# Substitutions in an antibody Fv against an Enterobacterales lysozyme

The target is a lysozyme from Enterobacterales.

Target sequence: MQYEQGVNQLVKVKITQGQFDALVSFAYNLGLRSLSTSTLLQKLNDGNKQGAADQFGRWVNAGGKRLDGLVARRAAEREMFLS

Starting Fv, numbered sequentially along each chain: VH: EVQLQESGPSLVKPSQTLSLTCSVTGDSITSGWWSWIRKFPGNKLEYMGYINYRGLTFYHPSLKSRISITRDTSKNQHYLQLSSVTTEDTATYYCANTNMQYWGEGTLVTVSA VL: DIVLTQSPATLSVTPGDSVSLSCRASQSVSNQLHWYQQKSHESPRLLIKYATKLLSGIPSRFSGSGSGTDFTLSINSVETEDFGMYFCQQDLLLPYTFGGGTKLEIK

Computed backbone of the complex, before any changes:
């Protein structure tokens, strides 16, 4: 609910349900602040959906380390966004 | 290319409702979100609110009890209503697209008895 | 609300001068700071988005810099068509806000 409302207030272009769900998953995992300042969101709001999709893979670190679980989660979110 | 045009009365009496139309050509209003902005005498700009591609709205907190933004997708128009106006609502009103890159020409609305 | 403070309020210059206009935010807006020009009897015109990205069709004498809370719009060699109002605007947090503007006028 909170994350869905936040995504609705951040996304300025028409998106599919899959794109919406991917962004909600992103925001739930990383926070709405991370999404709000991200290059991902800026590209999306400029209408560049492929460029936005390419940004998911950059968000794979926790505590300064690349984590395989985050890599997998970002990849799944990217697939959902592109479907 | 997106074009926007505001229309409505240029003179409104205090306590009445200000009603404006934004007509959009070159894009569907269901593809992005659409904003209303006003410029007061003295060059102060105020973001009033938006209606987004899903029809969800945001209103500036100071206006929330008096403002309504609606749309008619079949006419590709969106509308501003501001109730209970006072002379402090005298301003030039603009509509603008998603990233506020394209603005209408603006319409001066004077609130005077 | 995020307050954007522009300075100076008025800048009087001769064509050919180079100028810088300041916008300071009351809290970080990351790079979500945009610059508009508004000439008399015209609608605002977007010049720069995301602090530094010049829009297509805007002369290269315009540039933007800064991030976080301190932002600058620079005009290299002002031309007579550049006189007018300049506003900064943030869209990181609702409600979106504009600065009070800088008037660029002929000396």
């Amino acid at each position: 609910m909170q994350y869905e409302q936040g995504v609705n207030q951040l996304v300025k272009v028409k998106i599919t349900q899959g794109q919406f769900d991917a962004l909600v998953s992103f925001a739930y995992n990383l926070g709405l602040r991370s999404l709000s300042t991200s290059t991902l969101l800026q590209k999306l709001n400029d209408g560049n959906k492929q460029g936005a999709a390419d940004q998911f893979g950059r968000w794979v670190n926790a505590g300064g380390k690349r984590l395989d679980g985050l890599v997998a989660r970002r990849a799944a979110e990217r697939e959902m966004f592109l479907s | 290319e997106v074009q926007l045009q505001e229309s409505g009365p240029s003179l409104v009496k205090p306590s009445q409702t200000l009603s404006l139309t934004c007509s959009v050509t070159g894009d569907s209003i269901t593809s992005g979100w659409w904003s209303w902005i006003r410029k007061f005498p003295g060059n102060k700009l105020e973001y009033m609110g938006y209606i987004n591609y899903r029809g969800l709205t945001f209103y500036h907190p100071s206006l929330k009890s008096r403002i309504s933004i609606t749309r008619d997708t079949s006419k590709n128009q969106h509308y501003l209503q501001l109730s209970s106006v006072t002379t402090e609502d005298t301003a030039t009103y603009y509509c603008a697209n998603t990233n506020m890159q394209y603005w209408g020409e603006g319409t001066l609305v004077t609130v005077s008895a | 609300d995020i307050v954007l403070t522009q300075s100076p309020a008025t800048l009087s210059v001769t064509p050919g001068d180079s100028v810088s206009l300041s916008c300071r935010a009351s809290q970080s807006v990351s790079n979500q700071l945009h610059w508009y020009q508004q000439k008399s009897h015209e609608s605002p015109r977007l010049l720069i988005k995301y602090a530094t990205k010049l829009l297509s069709g805007i002369p290269s004498r315009f540039s933007g810099s800064g991030s976080g809370t301190d932002f600058t719009l620079s005009i290299n060699s002002v031309e007579t068509e550049d006189f007018g109002m300049y506003f900064c605007q943030q869209d990181l947090l609702l409600p979106y806000t504009f600065g009070g503007g800088t008037k660029l006028e002929i000396k």

Every structure here, and every gain or loss in binding, is a computational estimate rather than a measurement.

## Heavy G32E, heavy Y53F and light L92M

Heavy G32 grazes target K12 and V13, heavy Y53 lies against target V13, K14 and I15, and light L92 rests on target S36. Compared with the starting baseline, substituting all three produces far looser predicted binding. No reliable pose emerges. Glutamate may crowd the space beside glycine, but its effect cannot be separated from the others.

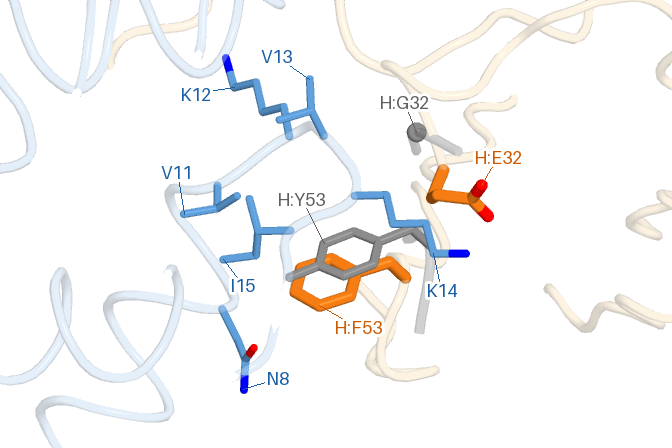
Heavy Y53F and G32E near target K12 to I15, with old side chains gray, new ones orange and target residues blue. These views use one predicted model apiece and draw its polar contacts as dashes; a bond that most other predictions lack is treated as absent in the text.

## Heavy Q101E, light Q32M and light L93Q

Light Q32, in CDR-L1, brushes target S36, T37 and Q42, while heavy Q101 and light L93 make no lasting contact. The set improves predicted affinity and becomes the baseline. Light M32 packs against target Q42, and light Y50 gains a hydrogen bond to target D46. Flexible, nonpolar methionine may fit this patch better, though the two noncontacting substitutions could also contribute.

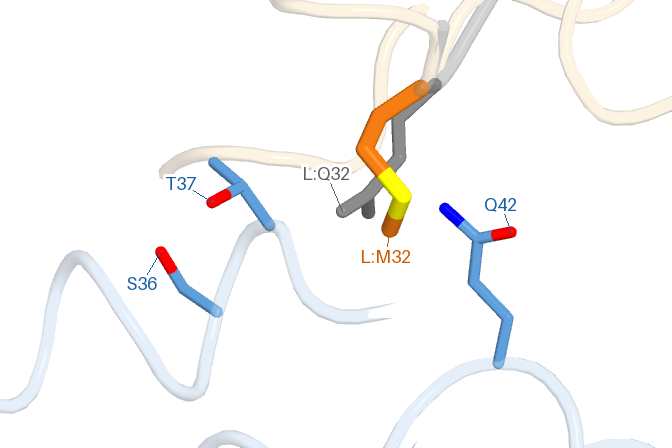
Light Q32M beside target S36, T37 and Q42.

## Heavy S31T, heavy N52R and light Y50T

Heavy S31 shares a backbone hydrogen bond with target K14, and heavy N52 skims target N8. Light Y50 covers target Q42 and bonds to D46. With these substitutions, the target is predicted to be engaged far worse than by the baseline. The pose is uncertain. Threonine probably lacks the tyrosine's reach, and arginine may be too long for its site.

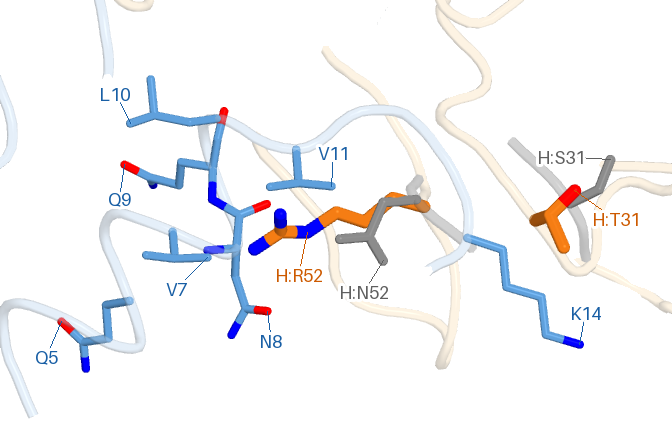
Heavy N52R and S31T near target N8 and K14, with the variant overlaid on the baseline pose.

## Heavy W33L

In CDR-H1, heavy W33 contacts target Q9, V11 and K12, and bonds to K12 backbone to backbone. The computed verdict on leucine is beneficial, and it joins the baseline. Heavy L33 keeps both the bond and the packing with target K12. Heavy Y53 now touches that lysine, heavy N99 hydrogen-bonds to it, and light Y50 packs against target D46. Removing the bulky indole may let neighbors settle closer.

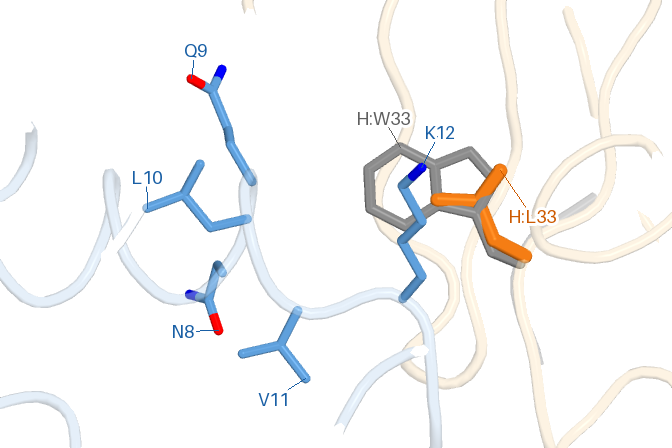
Heavy W33L beside target Q9, V11 and K12.

## Heavy L33I, light N31R and light Y50D

Heavy L33 holds target K12, light N31 hydrogen-bonds to target Q42, and light Y50 spans target Q42 and D46. This variant gives much looser modelled binding than the baseline. The Fv shifts pose: heavy I33 meets target V13, light R31 reaches target S83, and light D50 grazes target T16. Repulsion between the new aspartate and target D46 may disfavor the original arrangement.

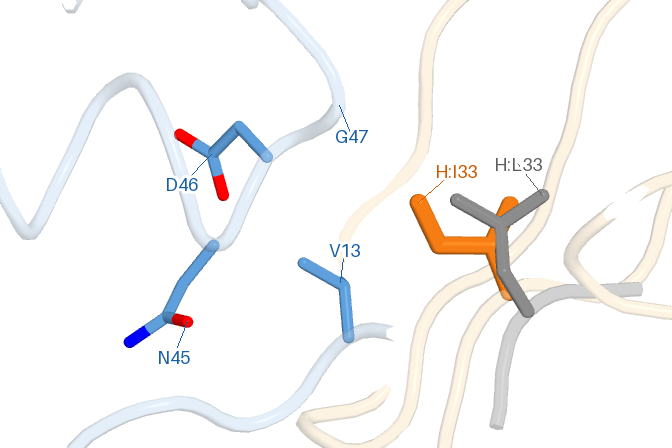
Heavy L33I near target V13, with the baseline binder overlaid on the new pose.

## Heavy G32N, heavy T98L and light N31Q

Heavy G32 sits lightly against target K12 and V13, heavy T98 in CDR-H3 packs against K12, and light N31 bonds to target Q42. The substitutions weaken predicted affinity, so the baseline stands. Heavy L98 still meets target K12, but heavy N32 makes no stable contact and light Q31 loses the bond. Heavy S31 and L33 both lose their backbone bonds, suggesting that added bulk displaces CDR-H1.

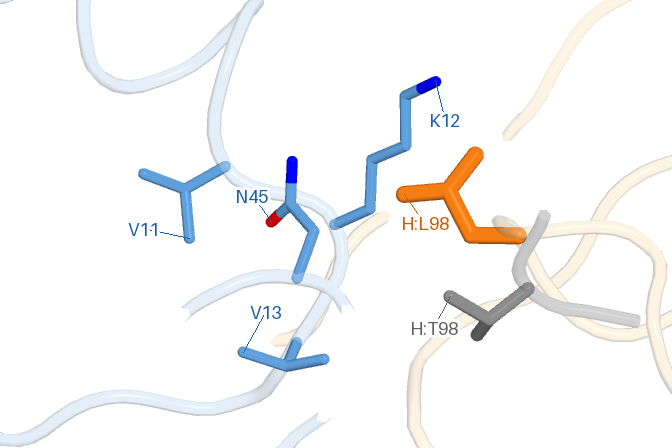
Heavy T98L near target K12, V13 and N45.

## Heavy L33I, heavy Y50L and heavy L56F

Heavy L33 grips target K12. In CDR-H2, heavy Y50 brushes target Q9 and heavy L56 rests on target N8. With all three replaced, modelled engagement is far poorer than the baseline's. Heavy F56 covers target N8 and Q9, and light D91 gains contacts with target K12. However, heavy L50 has no steady partner, and heavy I33 and N99 lack their bonds to K12. Isoleucine branches close to the backbone, which may hinder pairing there.

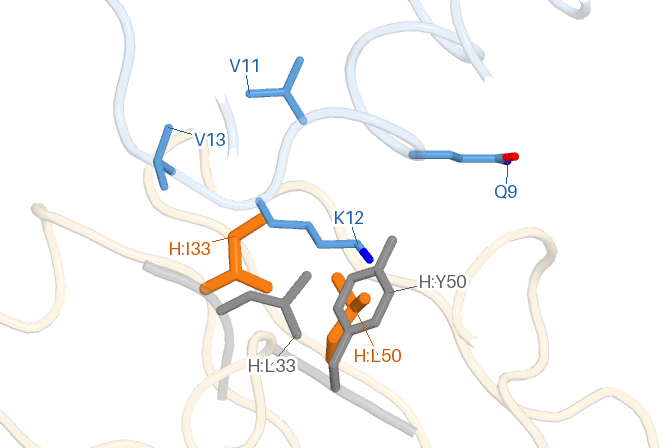
Heavy L33I and Y50L near target Q9 and K12.

## Heavy Y50R, heavy L56V and heavy T98K

Heavy Y50 grazes target Q9, while heavy L56 and T98 lean on target N8 and K12, respectively. The computed verdict is detrimental. Heavy R50 bonds to the backbone of target Q9, but heavy V56 loses N8. Heavy K98 lies against target K12 and V13, where like charges may offset the extra contact.

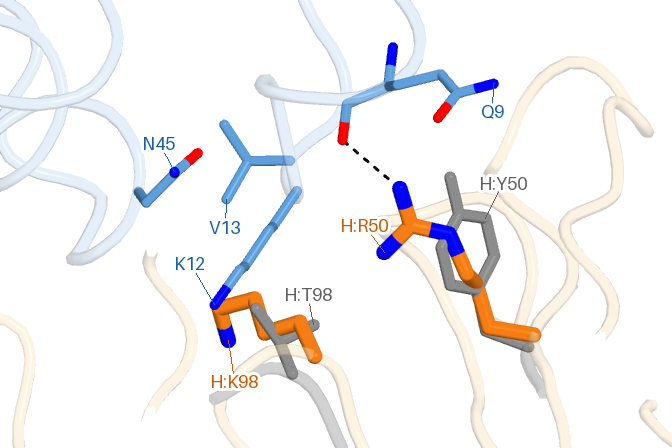
Heavy T98K and Y50R near target Q9, K12 and V13.

## Light S28D, S30E and Y96S

Light S28 skims target R33, light S30 rests on target T37, and light Y96 in CDR-L3 just reaches target K12. Against the baseline, these substitutions produce far looser predicted binding. Light E30 keeps T37, but light D28 forms no salt bridge with R33. Light S96 loses target K12, as does the hydrogen bond from heavy N99, so the aromatic ring may help organize that site.

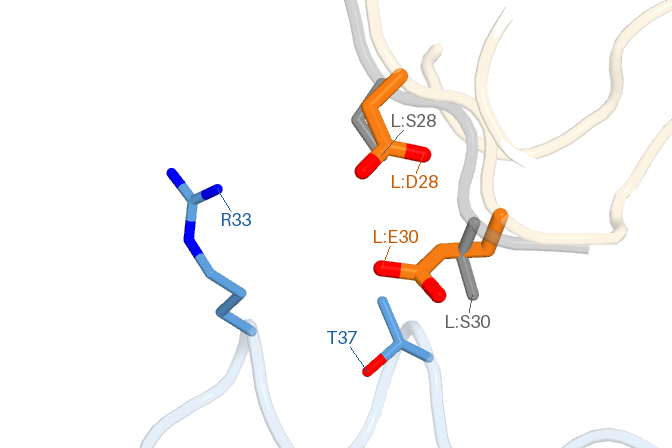
Light S30E and S28D near target R33 and T37.

## Heavy S31D, heavy N52H and light S30N

Heavy S31 pairs with the backbone of target K14, heavy N52 brushes target N8, and light S30 contacts target T37. The combination lowers predicted affinity. Heavy D31 bonds to the target backbone at K14, H52 at N8 and V11, and Y53 at V13. These gains apparently fail to offset losses: heavy L33's backbone bond disappears, light L92 leaves target S36, and light N30 only grazes T37.

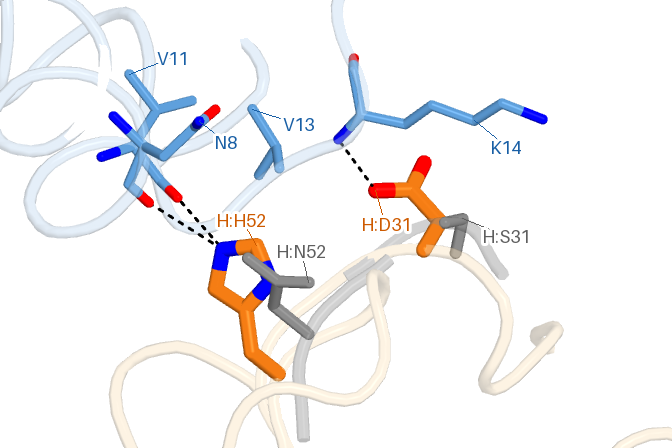
Heavy S31D and N52H near target N8, V11 and K14.

## Heavy Y53W, light Y50M and light D91N

Heavy Y53 lies along target V11 to K14, light Y50 spans target Q42 and D46, and light D91 forms a salt bridge with target K12. With these substitutions, the target is expected to be engaged far worse than by the baseline. No dependable pose results. Neutralizing the lysine's partner is a plausible cause, as is losing either tyrosine.

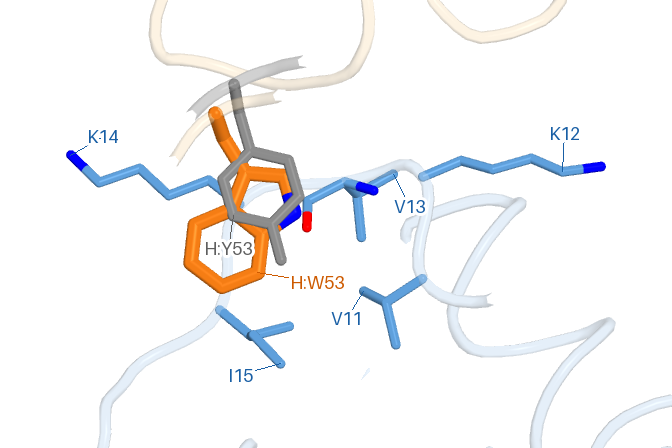
Heavy Y53W beside target V11 to I15.

## Heavy W34Q, Y50A and L56S

Heavy W34 has no lasting target contact, heavy Y50 skims target Q9, and heavy L56 packs against target N8. The computed verdict is beneficial, and all three enter the baseline. Heavy Q34 and A50 make no steady contact, but heavy S56 hydrogen-bonds to target N8, and heavy N52 binds its side chain and backbone. Heavy R54 and N99 give up bonds to target N8 and K12, respectively. Smaller side chains may let CDR-H2 fit this polar spot better, though no substitution is tested alone.

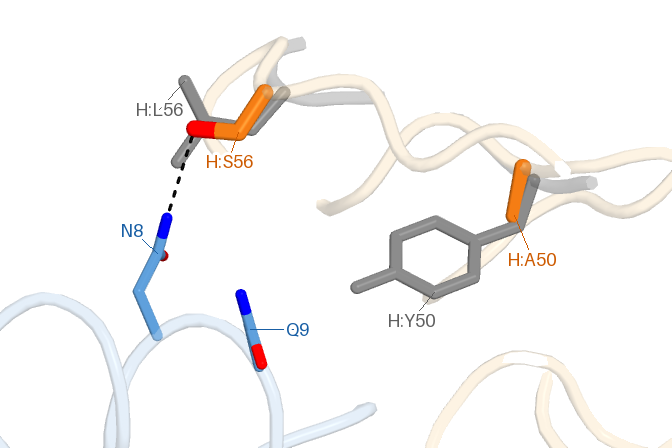
Heavy L56S and Y50A near target N8 and Q9.

## Heavy T30I, heavy F58Y and light Y96L

Heavy T30 grazes target K14, heavy F58 rests on target Q9, and light Y96 packs against target K12. This variant yields looser predicted binding than the baseline. Heavy I30 remains marginal, heavy Y58 and light L96 lose their partners, and heavy N52 loses its bond to the target N8 backbone. The cost probably comes from this thinner interface.

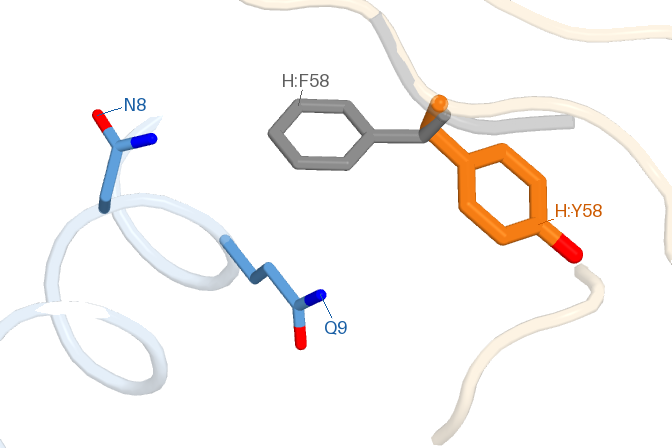
Heavy F58Y near target N8 and Q9.

## Light S28A, K49E and L92V

Light S28 brushes target R33, framework residue light K49 forms a salt bridge with target D46, and light L92 contacts target S36. The set sharply weakens predicted affinity. In an altered pose, light E49 pairs with target K14, and light V92 makes backbone bonds with target K49 and Q50. Reversing the charge opposite D46 may drive the move.

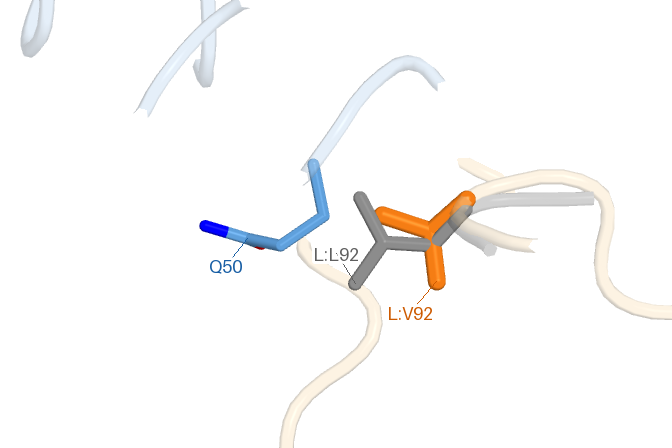
Light L92V near target Q50, with the baseline binder overlaid on the new pose.

## Light Y96F

Light Y96 lies against target K12. With phenylalanine in place, the target is predicted to be engaged worse than by the baseline. The ring still packs against K12, so the contacts do not explain the decline. Only the hydroxyl is removed, suggesting that its polarity matters beside the lysine.

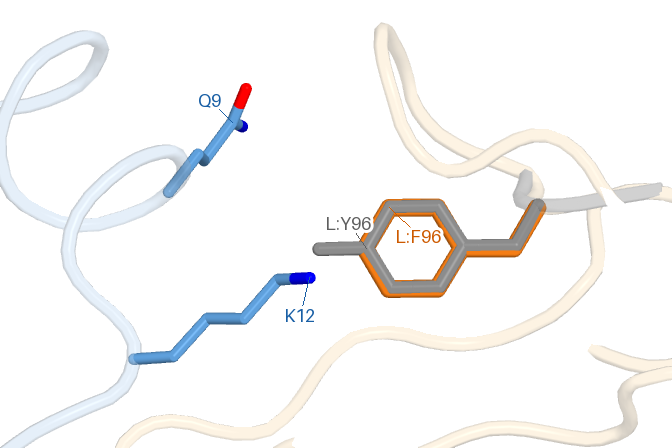
Light Y96F beside target Q9 and K12.

## Heavy L33E, Y53V and F58L

Heavy L33 holds target K12, heavy Y53 covers target V13 to I15, and heavy F58 meets target Q9. The computed verdict is strongly detrimental. No trustworthy pose appears. Glutamate might complement the lysine, but losing two rings and a leucine likely removes too much packing surface.

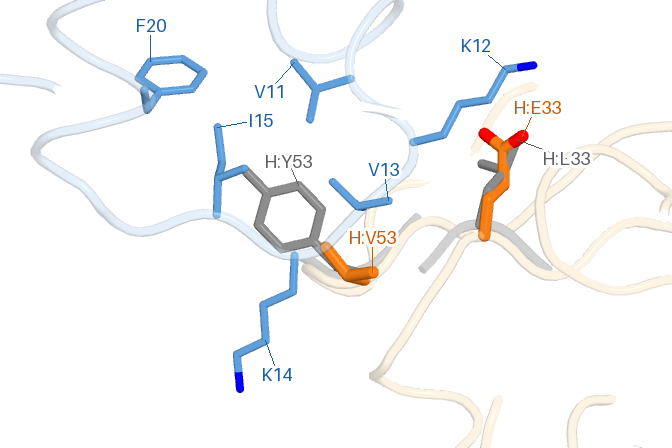
Heavy Y53V and L33E near target K12 to I15, with the variant overlaid on the baseline pose.

## Heavy S56R, heavy M100D and light M32A

Heavy S56 bonds to target N8, heavy M100 has no steady contact, and light M32 packs against target Q42. Relative to the baseline, the substitutions produce far looser modelled binding. The pose changes, with heavy R56 forming a salt bridge to target D46, while heavy D100 and light A32 find no stable partner. Arginine may be too large beside N8, and alanine too short for Q42.

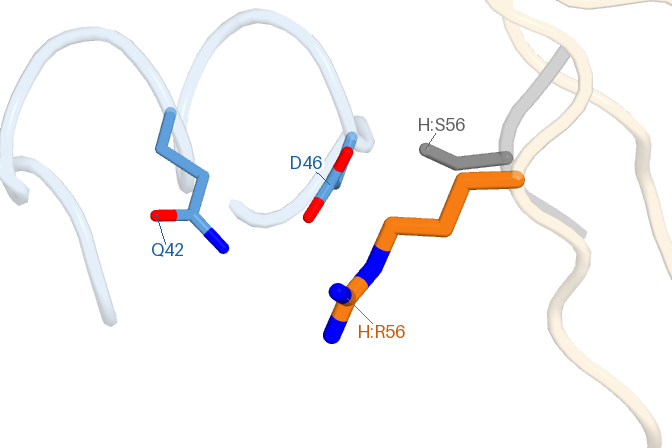
Heavy S56R near target Q42 and D46, with the baseline binder overlaid on the new pose.

## The resulting design and the target's preferences

The best design carries heavy W33L, W34Q, Y50A, L56S and Q101E, plus light Q32M and L93Q. Its interface is confidently modelled, and its predicted binding is far better than the starting Fv's.

Final sequences: VH: EVQLQESGPSLVKPSQTLSLTCSVTGDSITSGLQSWIRKFPGNKLEYMGAINYRGSTFYHPSLKSRISITRDTSKNQHYLQLSSVTTEDTATYYCANTNMEYWGEGTLVTVSA VL: DIVLTQSPATLSVTPGDSVSLSCRASQSVSNMLHWYQQKSHESPRLLIKYATKLLSGIPSRFSGSGSGTDFTLSINSVETEDFGMYFCQQDLQLPYTFGGGTKLEIK

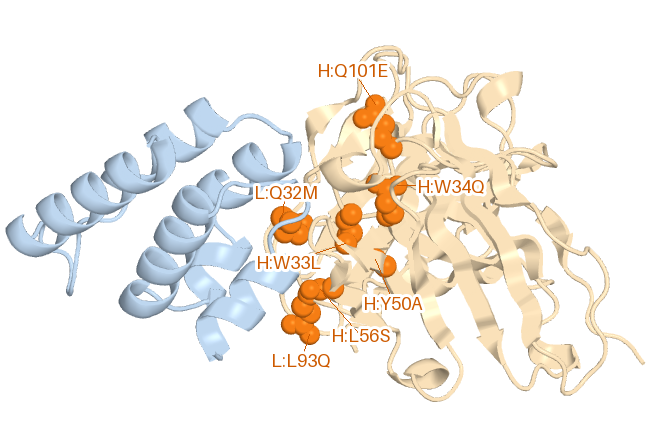
The final complex, with the target pale blue, the binder pale orange and substituted side chains as orange spheres.

The predictions favor enclosing target K12 with an acid at light 91, tyrosine at light 96, threonine at heavy 98 and leucine at heavy 33. Backbone bonds from heavy 31 and 33 secure the same target loop, with heavy Y53 lying across V13 to I15.

At target N8, they favor small hydrogen-bonding residues, heavy N52 and S56, with heavy F58 and light L94 packing against Q9. Around target Q42 and D46, they favor light N31, M32 and Y50, plus a positive charge at light 49.

They disfavor enlarging heavy G32, branching near the backbone at heavy 33, replacing the contacting tyrosines, and placing acids opposite target D46. Most of these preferences are inferred from combined substitutions; only heavy L33 over tryptophan and light Y96 over phenylalanine are tested in isolation.